# Antibody swaps against a BrnT family toxin

An aspartate midway along a strand that turns sharply acidic is the landmark of this site, and nearby lies a helix rich in lysine and arginine. The target is a BrnT family toxin from Actinomycetota, and the binder is an antibody Fv with heavy (HC) and light (LC) chains, each numbered sequentially. All structures and binding effects here are computed, not measured in a laboratory.

Target: MEIHSSALKHGVAVEDIEHAVRNAMVTDELDDDLRLYVGATRSASLLEVIVVVRGGKRSELAIHAKPMRKKYRRLLAGG

Starting antibody: VH: EVQLVESGGGLIQPGGSLRLSCVVSGFTFSLTGMSWIRQAPGKGLEWVSVIASNGRTSYADSVKGRFTISRDSSQNTLYLQMNSLRAEDTAVYYCARGPDYFRAWGQGTLVTVSS VL: DIQMTQSPSPLSASVGDRVTITCQASQDIDNDLNWYQQKPGKAPKLLIHDTSSLQAGVPSRFSGSGSGTDFTFTISSLQPEDIATYYCQQDDDTTTTFGGGTKVEIK

Folding the sequences together gives this model.
């Protein structure tokens, strides 16, 4: 997975983005070939990461990463 | 092309049970949060339930303990099991793609709960 | 639960008019506000998500703005095919709620 510079503007380290995506707790398929991942950093804080997903072998590109918004809490807590 | 098709609605007496189905295509079902939304005749929209891609669920207080959302990813089918039905559950039930905002909707299936 | 109050309801306007619908949240919802169009006998259709992000294929005459508790949906020049009921929806917290709807009619 590649990391676009836009994904770094909230100060999240590349390795934390990769960790959160690799160990994602929640995913969602958005429009325009985008995928949402919600997962933990190496220090267990929660991130939301937006990834451009293209069919075939090139390659997921993270374009957005920031601390998880509170609206995703209901998707992490069981009902 | 994204398609969602609900079925299983009908007329039922109070206290009865129904299971709604929603067959989907045109997106990666197993990676997508799915929701049920309902609309009583002549009324507004009410969120009912969500199932996240990891299988976690949430419910509106008005249906908690009576309704169960589930999915079978091998059949691309979302379900809503409705038990202990009440007159106020009368509505068109829509399935929708999305856990937070609803990006695509089925045409709906009518559930009528009447003695 | 977060209450969503829409106004006006109903709304009458002429073709070509600028139409403005407001939605007020009972607490701060940041920019987590979405807009739907529903025509009679049809399922709702998402027009705008996250306050101002227009869905693909939605005409540019539709727009959204606001933040916090006060949000506005605008049709810059009303067309005959825009006759519908419009709903706001917050997705900020553990539940999601819709506004009561605004039925837009032609004078």
């Amino acid at each position: 997975m590649e990391i676009h510079s836009s994904a770094l503007k909230h100060g999240v380290a590349v390795e934390d983005i990769e960790h959160a995506v690799r160990n994602a707790m929640v995913t969602d398929e958005l429009d325009d070939d985008l995928r949402l991942y919600v997962g933990a950093t190496r220090s267990a804080s929660l991130l939301e990461v937006i990834v451009v997903v293209r069919g075939g072998k090139r390659s997921e590109l993270a374009i957005h990463a920031k601390p998880m918004r509170k609206k995703y809490r209901r998707l992490l807590a069981g009902g | 092309e994204v398609q969602l098709v609900e079925s299983g609605g009908g007329l039922i007496q109070p206290g009865g049970s129904l299971r709604l189905s929603c067959v989907v295509s045109g997106f990666t079902f197993s990676l997508t949060g799915m929701s049920w939304i309902r609309q009583a005749p002549g009324k507004g929209l009410e969120w009912v339930s969500v199932i996240a891609s990891n299988g976690r669920t949430s419910y509106a207080d008005s249906v908690k303990g009576r309704f169960t959302i589930s999915r079978d990813s091998s059949q691309n089918t979302l379900y809503l099991q409705m038990n202990s039905l009440r007159a106020e559950d009368t509505a068109v039930y829509y399935c929708a793609r999305g856990p937070d905002y609803f990006r695509a909707w089925g045409q709906g299936t009518l559930v009528t709960v009447s003695s | 639960d977060i209450q969503m109050t829409q106004s006006p309801s109903p709304l009458s306007a002429s073709v070509g008019d600028r139409v403005t619908i407001t939605c007020q949240a009972s607490q701060d919802i940041d920019n987590d506000l979405n807009w739907y169009q529903q025509k009679p006998g049809k399922a709702p259709k998402l027009l705008i998500h996250d306050t101002s992000s227009l869905q693909a294929g939605v005409p540019s005459r539709f727009s959204g703005s606001g933040s916090g508790t006060d949000f506005t949906f605008t049709i810059s020049s009303l067309q005959p095919e825009d006759i519908a009921t419009y709903y706001c929806q917050q997705d900020d917290d553990t539940t999601t709620t819709f506004g009561g709807g605004t039925k837009v009619e032609i004078k």

Each design is built on and compared with the incumbent, the best so far.

## HC Asn54→Tyr/LC Asp28→Trp

Q: How does HC Asn54→Tyr/LC Asp28→Trp compare with the start?

A: It is predicted to bind worse. In CDR-H2, Asn54 hydrogen-bonds to the backbone of target Met25, while LC Asp28 in CDR-L1 only grazes target Lys70. The aromatic pair yields no reliable model of the complex, and neither swap can be blamed alone.

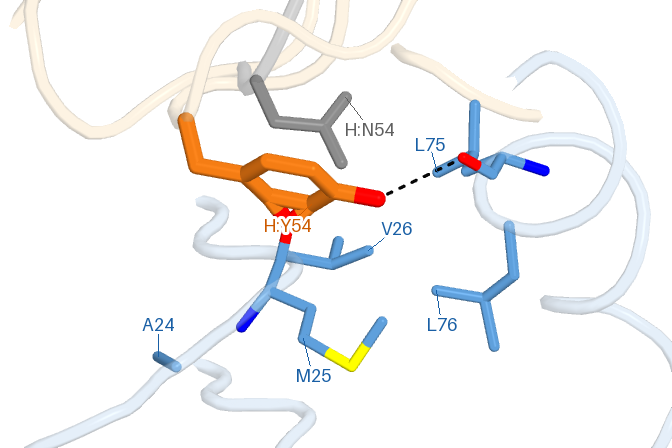
HC Asn54→Tyr near target Met25 and Val26, with the old side chain gray, the new one orange and target residues blue. Throughout, dashed lines are the polar contacts of just the one model drawn; the discussion ignores those that don't recur across predictions.

## LC Asp91→Thr/Asp92→Glu

Q: What follows from LC Asp91→Thr/Asp92→Glu in CDR-L3?

A: The pair is computed to be unfavorable. Asp91 and Asp92 form salt bridges with target Lys71 and Lys70, respectively. Removing one charge and extending the other may spoil that match, though the new pose is uncertain.

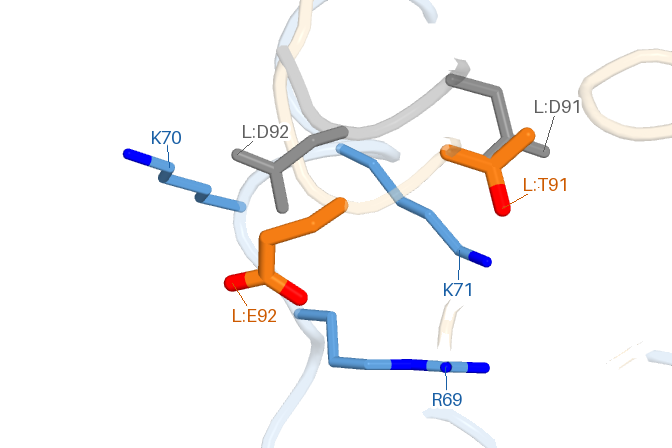
LC Asp91→Thr/Asp92→Glu beside target Arg69, Lys70 and Lys71.

## HC Leu31→Ser

Q: What does HC Leu31→Ser do in CDR-H1?

A: It is expected to hurt. Leu31 uses its backbone to hydrogen-bond with target Thr27, Asp28 and Glu29. Serine has the same backbone atoms yet gives no dependable pose, so leucine's bulk may help seat the loop.

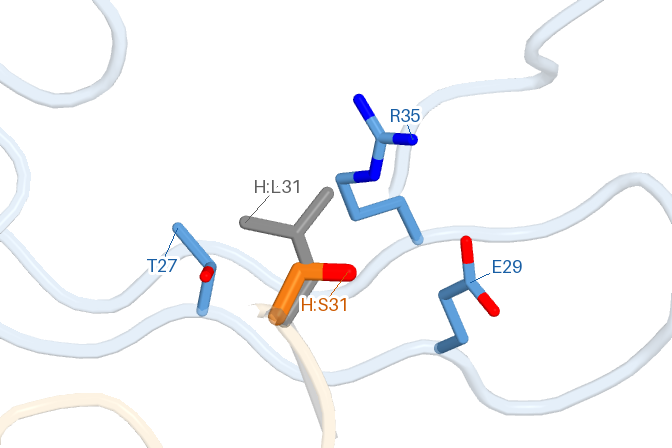
HC Leu31→Ser with target Thr27, Glu29 and Arg35.

## HC Ser58→Tyr/Arg97→Gly

Q: How does HC Ser58→Tyr/Arg97→Gly fare?

A: It is a far poorer predicted binder, with no settled pose. Ser58 in CDR-H2 merely brushes target Arg74. Arg97 in CDR-H3 bonds to the backbone of target Glu29 and Leu30 and pairs with target Asp31. Glycine cannot supply those contacts, although the tyrosine may also contribute.

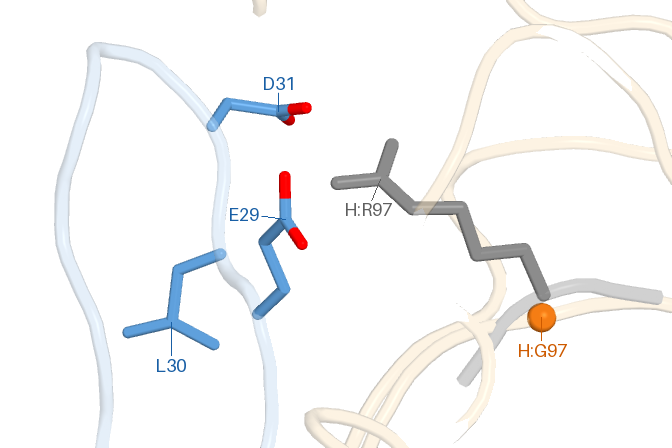
HC Arg97→Gly laid onto the earlier pose, beside target Glu29, Leu30 and Asp31.

## HC Thr32→Ser/LC Asn31→Asp/Asp32→Ala

Q: What comes of HC Thr32→Ser/LC Asn31→Asp/Asp32→Ala?

A: This design is predicted to bind far better and becomes the incumbent. In CDR-L1, the salt bridge to target Arg69 moves from position 32 to the previously unengaged position 31, leaving Ala32 just grazing target Lys71. HC Ser32, like threonine, skims target Asp28 and Glu29. HC Leu31 gains packing against target Arg35, and HC Asn54 against target Val26. The relocated charge may allow a better fit, but no swap is isolated.

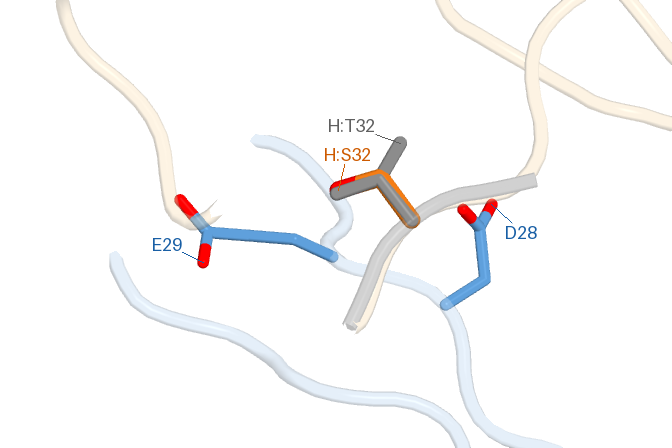
HC Thr32→Ser near target Asp28 and Glu29.

## HC Arg56→His

Q: What is the effect of HC Arg56→His in CDR-H2?

A: It is computed to be favorable and is carried forward. Arginine lies along target Leu76, Ala77 and Gly78 and bonds to the Leu76 backbone. Histidine keeps only the packing against Leu76, so the contacts do not explain the gain.

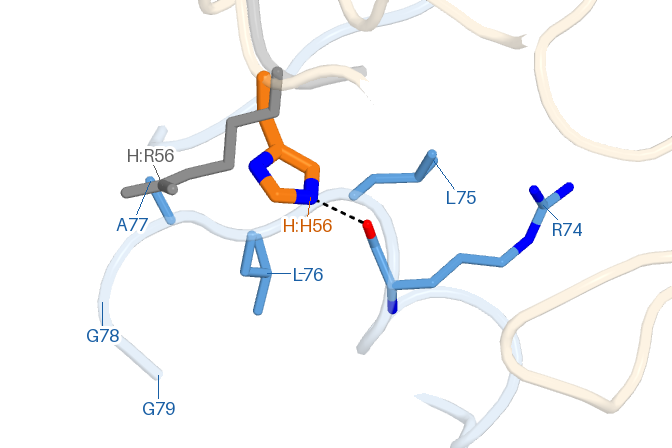
HC Arg56→His beside target Leu76, Ala77 and Gly78.

## HC Asn54→Leu

Q: How does HC Asn54→Leu compare with the incumbent?

A: Binding is predicted to be worse. Asparagine now hydrogen-bonds to the backbone of target Met25 and Leu75 and rests against Val26. Leucine, similar in size but nonpolar, only packs against Met25, suggesting that the amide matters.

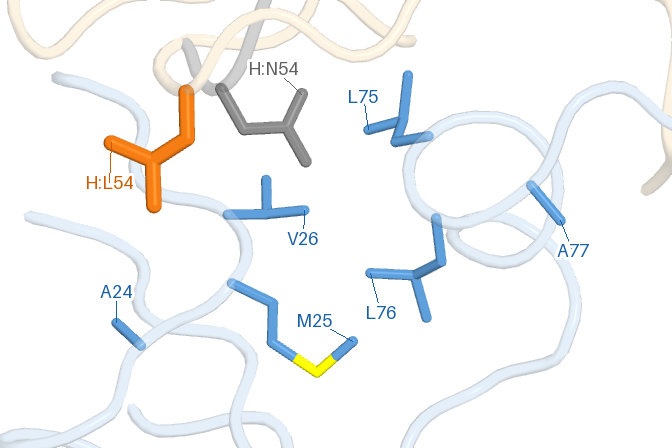
HC Asn54→Leu among target Met25, Val26 and Leu75.

## HC Gly98→Tyr

Q: What happens with HC Gly98→Tyr in CDR-H3?

A: It is expected to hurt badly. Glycine sits at the edge of contact with target Asp28, and tyrosine leaves the complex without a credible pose. The ring may lack room, or the loop may need glycine's flexibility.

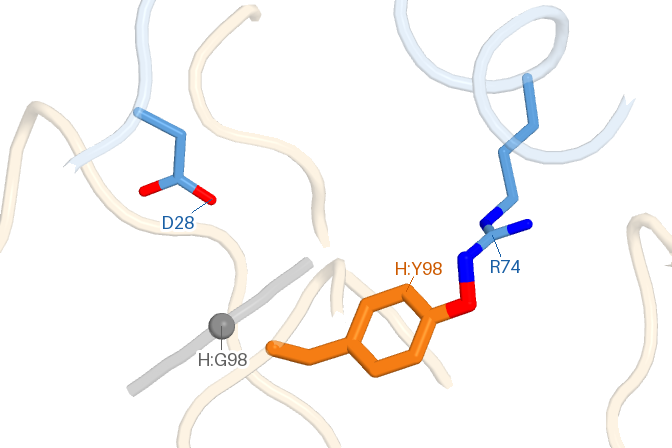
HC Gly98→Tyr near target Asp28 and Arg74.

## HC His56→Trp

Q: Where does HC His56→Trp leave the design?

A: It becomes a much poorer predicted binder. Packing shifts from target Leu76 to Leu75 and Ala77. HC Thr28 gains packing against target Glu29, but HC Asn54 loses it against target Val26. The broad ring may displace its own loop.

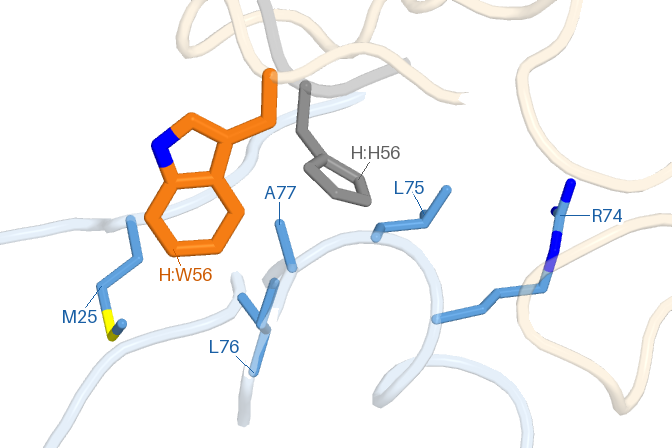
HC His56→Trp beside target Leu75, Leu76 and Ala77.

## LC Thr94→Trp

Q: What does LC Thr94→Trp do in CDR-L3?

A: The swap is computed to be unfavorable. Threonine hardly reaches target Arg74, whereas tryptophan lies against Arg73, Arg74 and Gly79, and HC Arg103 gains contact with target Leu30. These added contacts leave the decline unexplained.

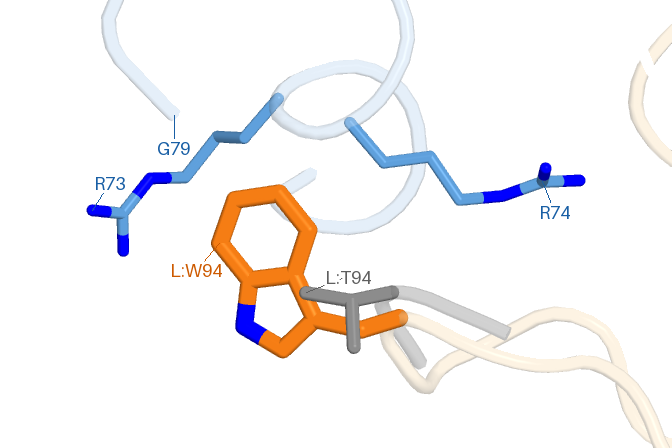
LC Thr94→Trp with target Arg73, Arg74 and Gly79.

## HC Ser32→Arg/Ala52→Pro/LC Asp92→Trp

Q: How does HC Ser32→Arg/Ala52→Pro/LC Asp92→Trp fare?

A: It is predicted to bind far worse, and its placement is unresolved. In the incumbent, HC Ser32 skims the acidic strand, HC Ala52 rests on target Leu75, and LC Asp92 pairs with target Lys70. Crowding, a proline-constrained loop or the missing charge could each be responsible.

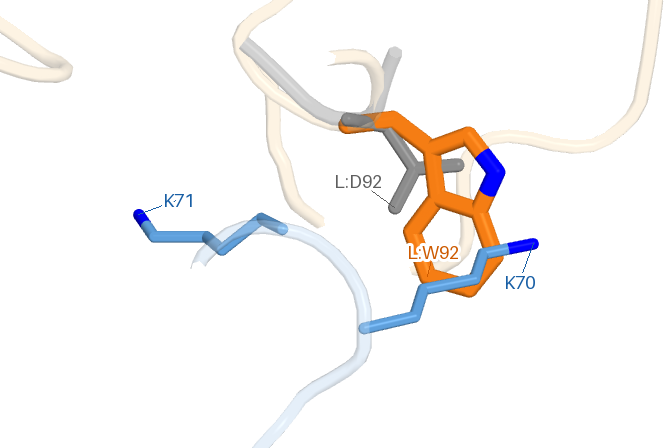
LC Asp92→Trp laid onto the earlier pose, beside target Lys70 and Lys71.

## HC Asp100→Asn

Q: What follows from HC Asp100→Asn in CDR-H3?

A: It is expected to help, and this design takes over as incumbent. Aspartate forms a salt bridge with target Lys71 but sits close to the like charge of target Asp28. Neutral asparagine bonds to the Lys71 backbone and packs against target Tyr72, while HC Arg97 and Arg103 gain contacts with target Leu30. Relief of repulsion probably outweighs the lost bridge.

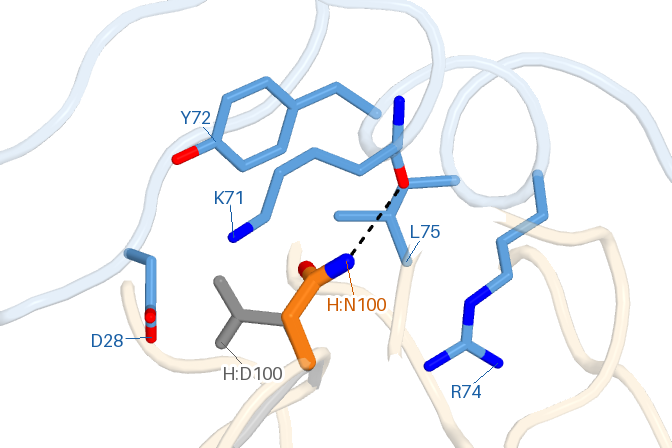
HC Asp100→Asn among target Asp28, Lys71 and Tyr72.

## HC Phe27→Lys/Asn54→Val

Q: What comes of HC Phe27→Lys/Asn54→Val?

A: The pair is computed to be strongly unfavorable. Valine gives up asparagine's hydrogen bonds to target Met25 and Leu75. In CDR-H1, Phe27 grazes target Glu29, but lysine finds no lasting partner. HC Leu31 also loses its hold on target Thr27, Asp28 and Arg35, so both loops may suffer.

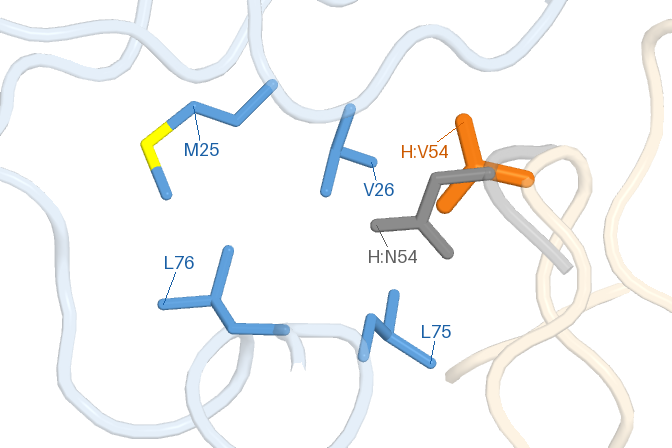
HC Asn54→Val near target Met25, Val26 and Leu75.

## HC Phe27→Asn

Q: What is the effect of HC Phe27→Asn?

A: Predicted binding is far worse. Asparagine makes no stable target contact. HC Leu31 trades packing against target Arg35 for Glu29, and HC Arg97 loses its bond to target Leu30. Both replacements of Phe27 accompany changes at Leu31, suggesting that the ring supports CDR-H1 from within.

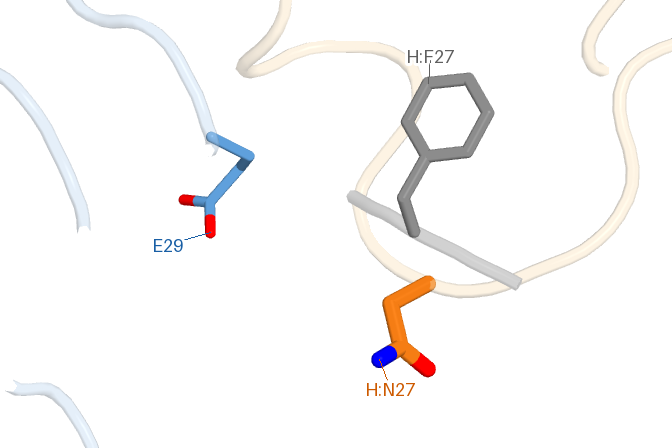
HC Phe27→Asn near target Glu29.

## HC Ser53→Ala/LC Gln55→Glu/Ala56→Val

Q: How does HC Ser53→Ala/LC Gln55→Glu/Ala56→Val compare?

A: It is a far poorer predicted binder, lacking a trustworthy pose. HC Ser53 hydrogen-bonds to target Thr27, and alanine removes its hydroxyl. In CDR-L2, Gln55 bonds to target Asp31, which glutamate could repel, while Ala56 only brushes target Asp32. The individual effects cannot be separated.

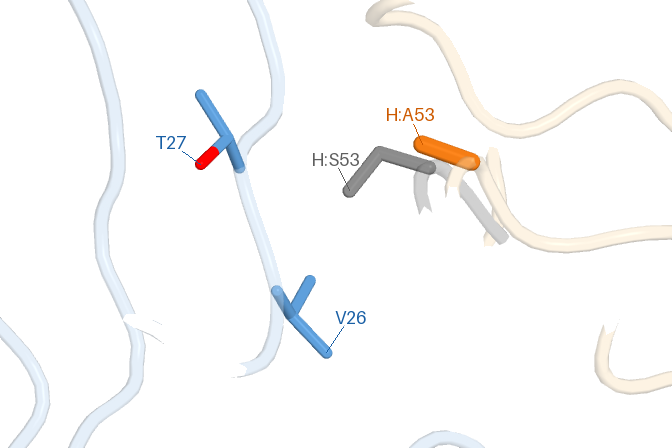
HC Ser53→Ala beside target Val26 and Thr27.

## HC Arg97→Lys/LC Thr96→Leu

Q: What happens with HC Arg97→Lys/LC Thr96→Leu?

A: The design is predicted to bind better and is kept. Lysine retains the bond to the target Glu29 backbone but gives up Leu30 and the salt bridge to target Asp31. In CDR-L3, leucine packs against target Arg74, which threonine scarcely reaches. HC Asn100 and the LC Thr94 backbone also gain hydrogen bonds to Arg74. A closer fit there may drive the gain, though neither swap is tested alone.

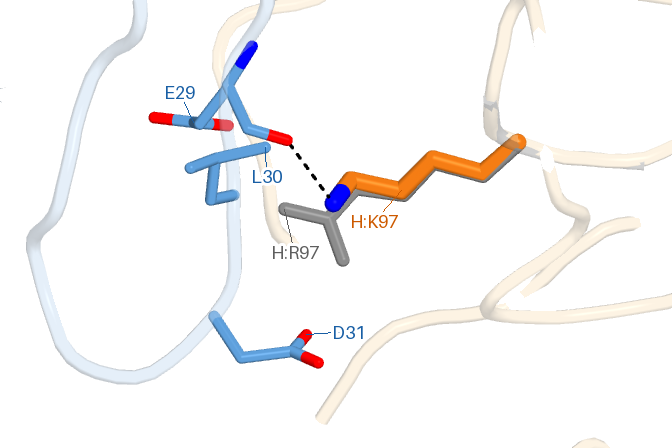
HC Arg97→Lys with target Glu29, Leu30 and Asp31.

## What the target wants

The best design overall carries HC Thr32→Ser/Arg56→His/Arg97→Lys/Asp100→Asn and LC Asn31→Asp/Asp32→Ala/Thr96→Leu. It is predicted to bind far better than the start, with a confidently modelled interface.

Final antibody: VH: EVQLVESGGGLIQPGGSLRLSCVVSGFTFSLSGMSWIRQAPGKGLEWVSVIASNGHTSYADSVKGRFTISRDSSQNTLYLQMNSLRAEDTAVYYCAKGPNYFRAWGQGTLVTVSS VL: DIQMTQSPSPLSASVGDRVTITCQASQDIDDALNWYQQKPGKAPKLLIHDTSSLQAGVPSRFSGSGSGTDFTFTISSLQPEDIATYYCQQDDDTTLTFGGGTKVEIK

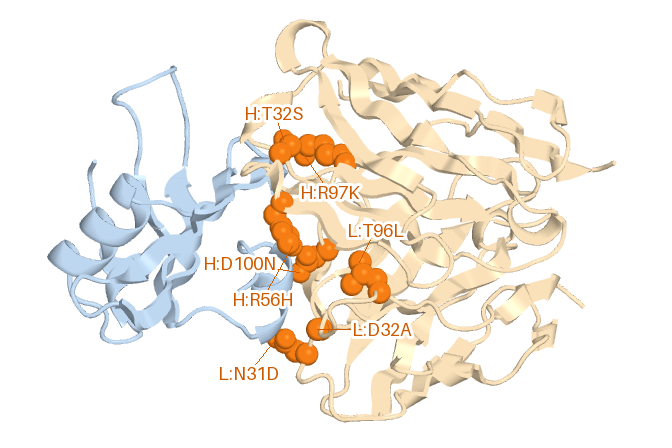
The whole final complex, with the target pale blue, the binder pale orange and side chains that differ from the start as orange spheres.

Along the target strand from Met25 to Asp31, the predictions favor hydrogen bonding from the HC Leu31 backbone, a hydroxyl at HC 53, and amides at HC 54 and LC 55. Positive side chains at HC 97 and 103 suit its acidic stretch, while HC 100, close to target Asp28, is better neutral.

Facing target Arg69, Lys70 and Lys71, the favored design has aspartates at LC 31, 50, 91 and 92. Around target Arg74 and Leu75 it uses modest packing groups: HC Ala52, His56 and Pro99, and LC Leu96. Several of these choices are tested only in combination or not at all.

The predictions argue against large aromatics at HC 56, HC 98 and LC 94, nonpolar replacements for HC Asn54, and polar replacements for HC Phe27 or Leu31, which appear to hold their loop in shape.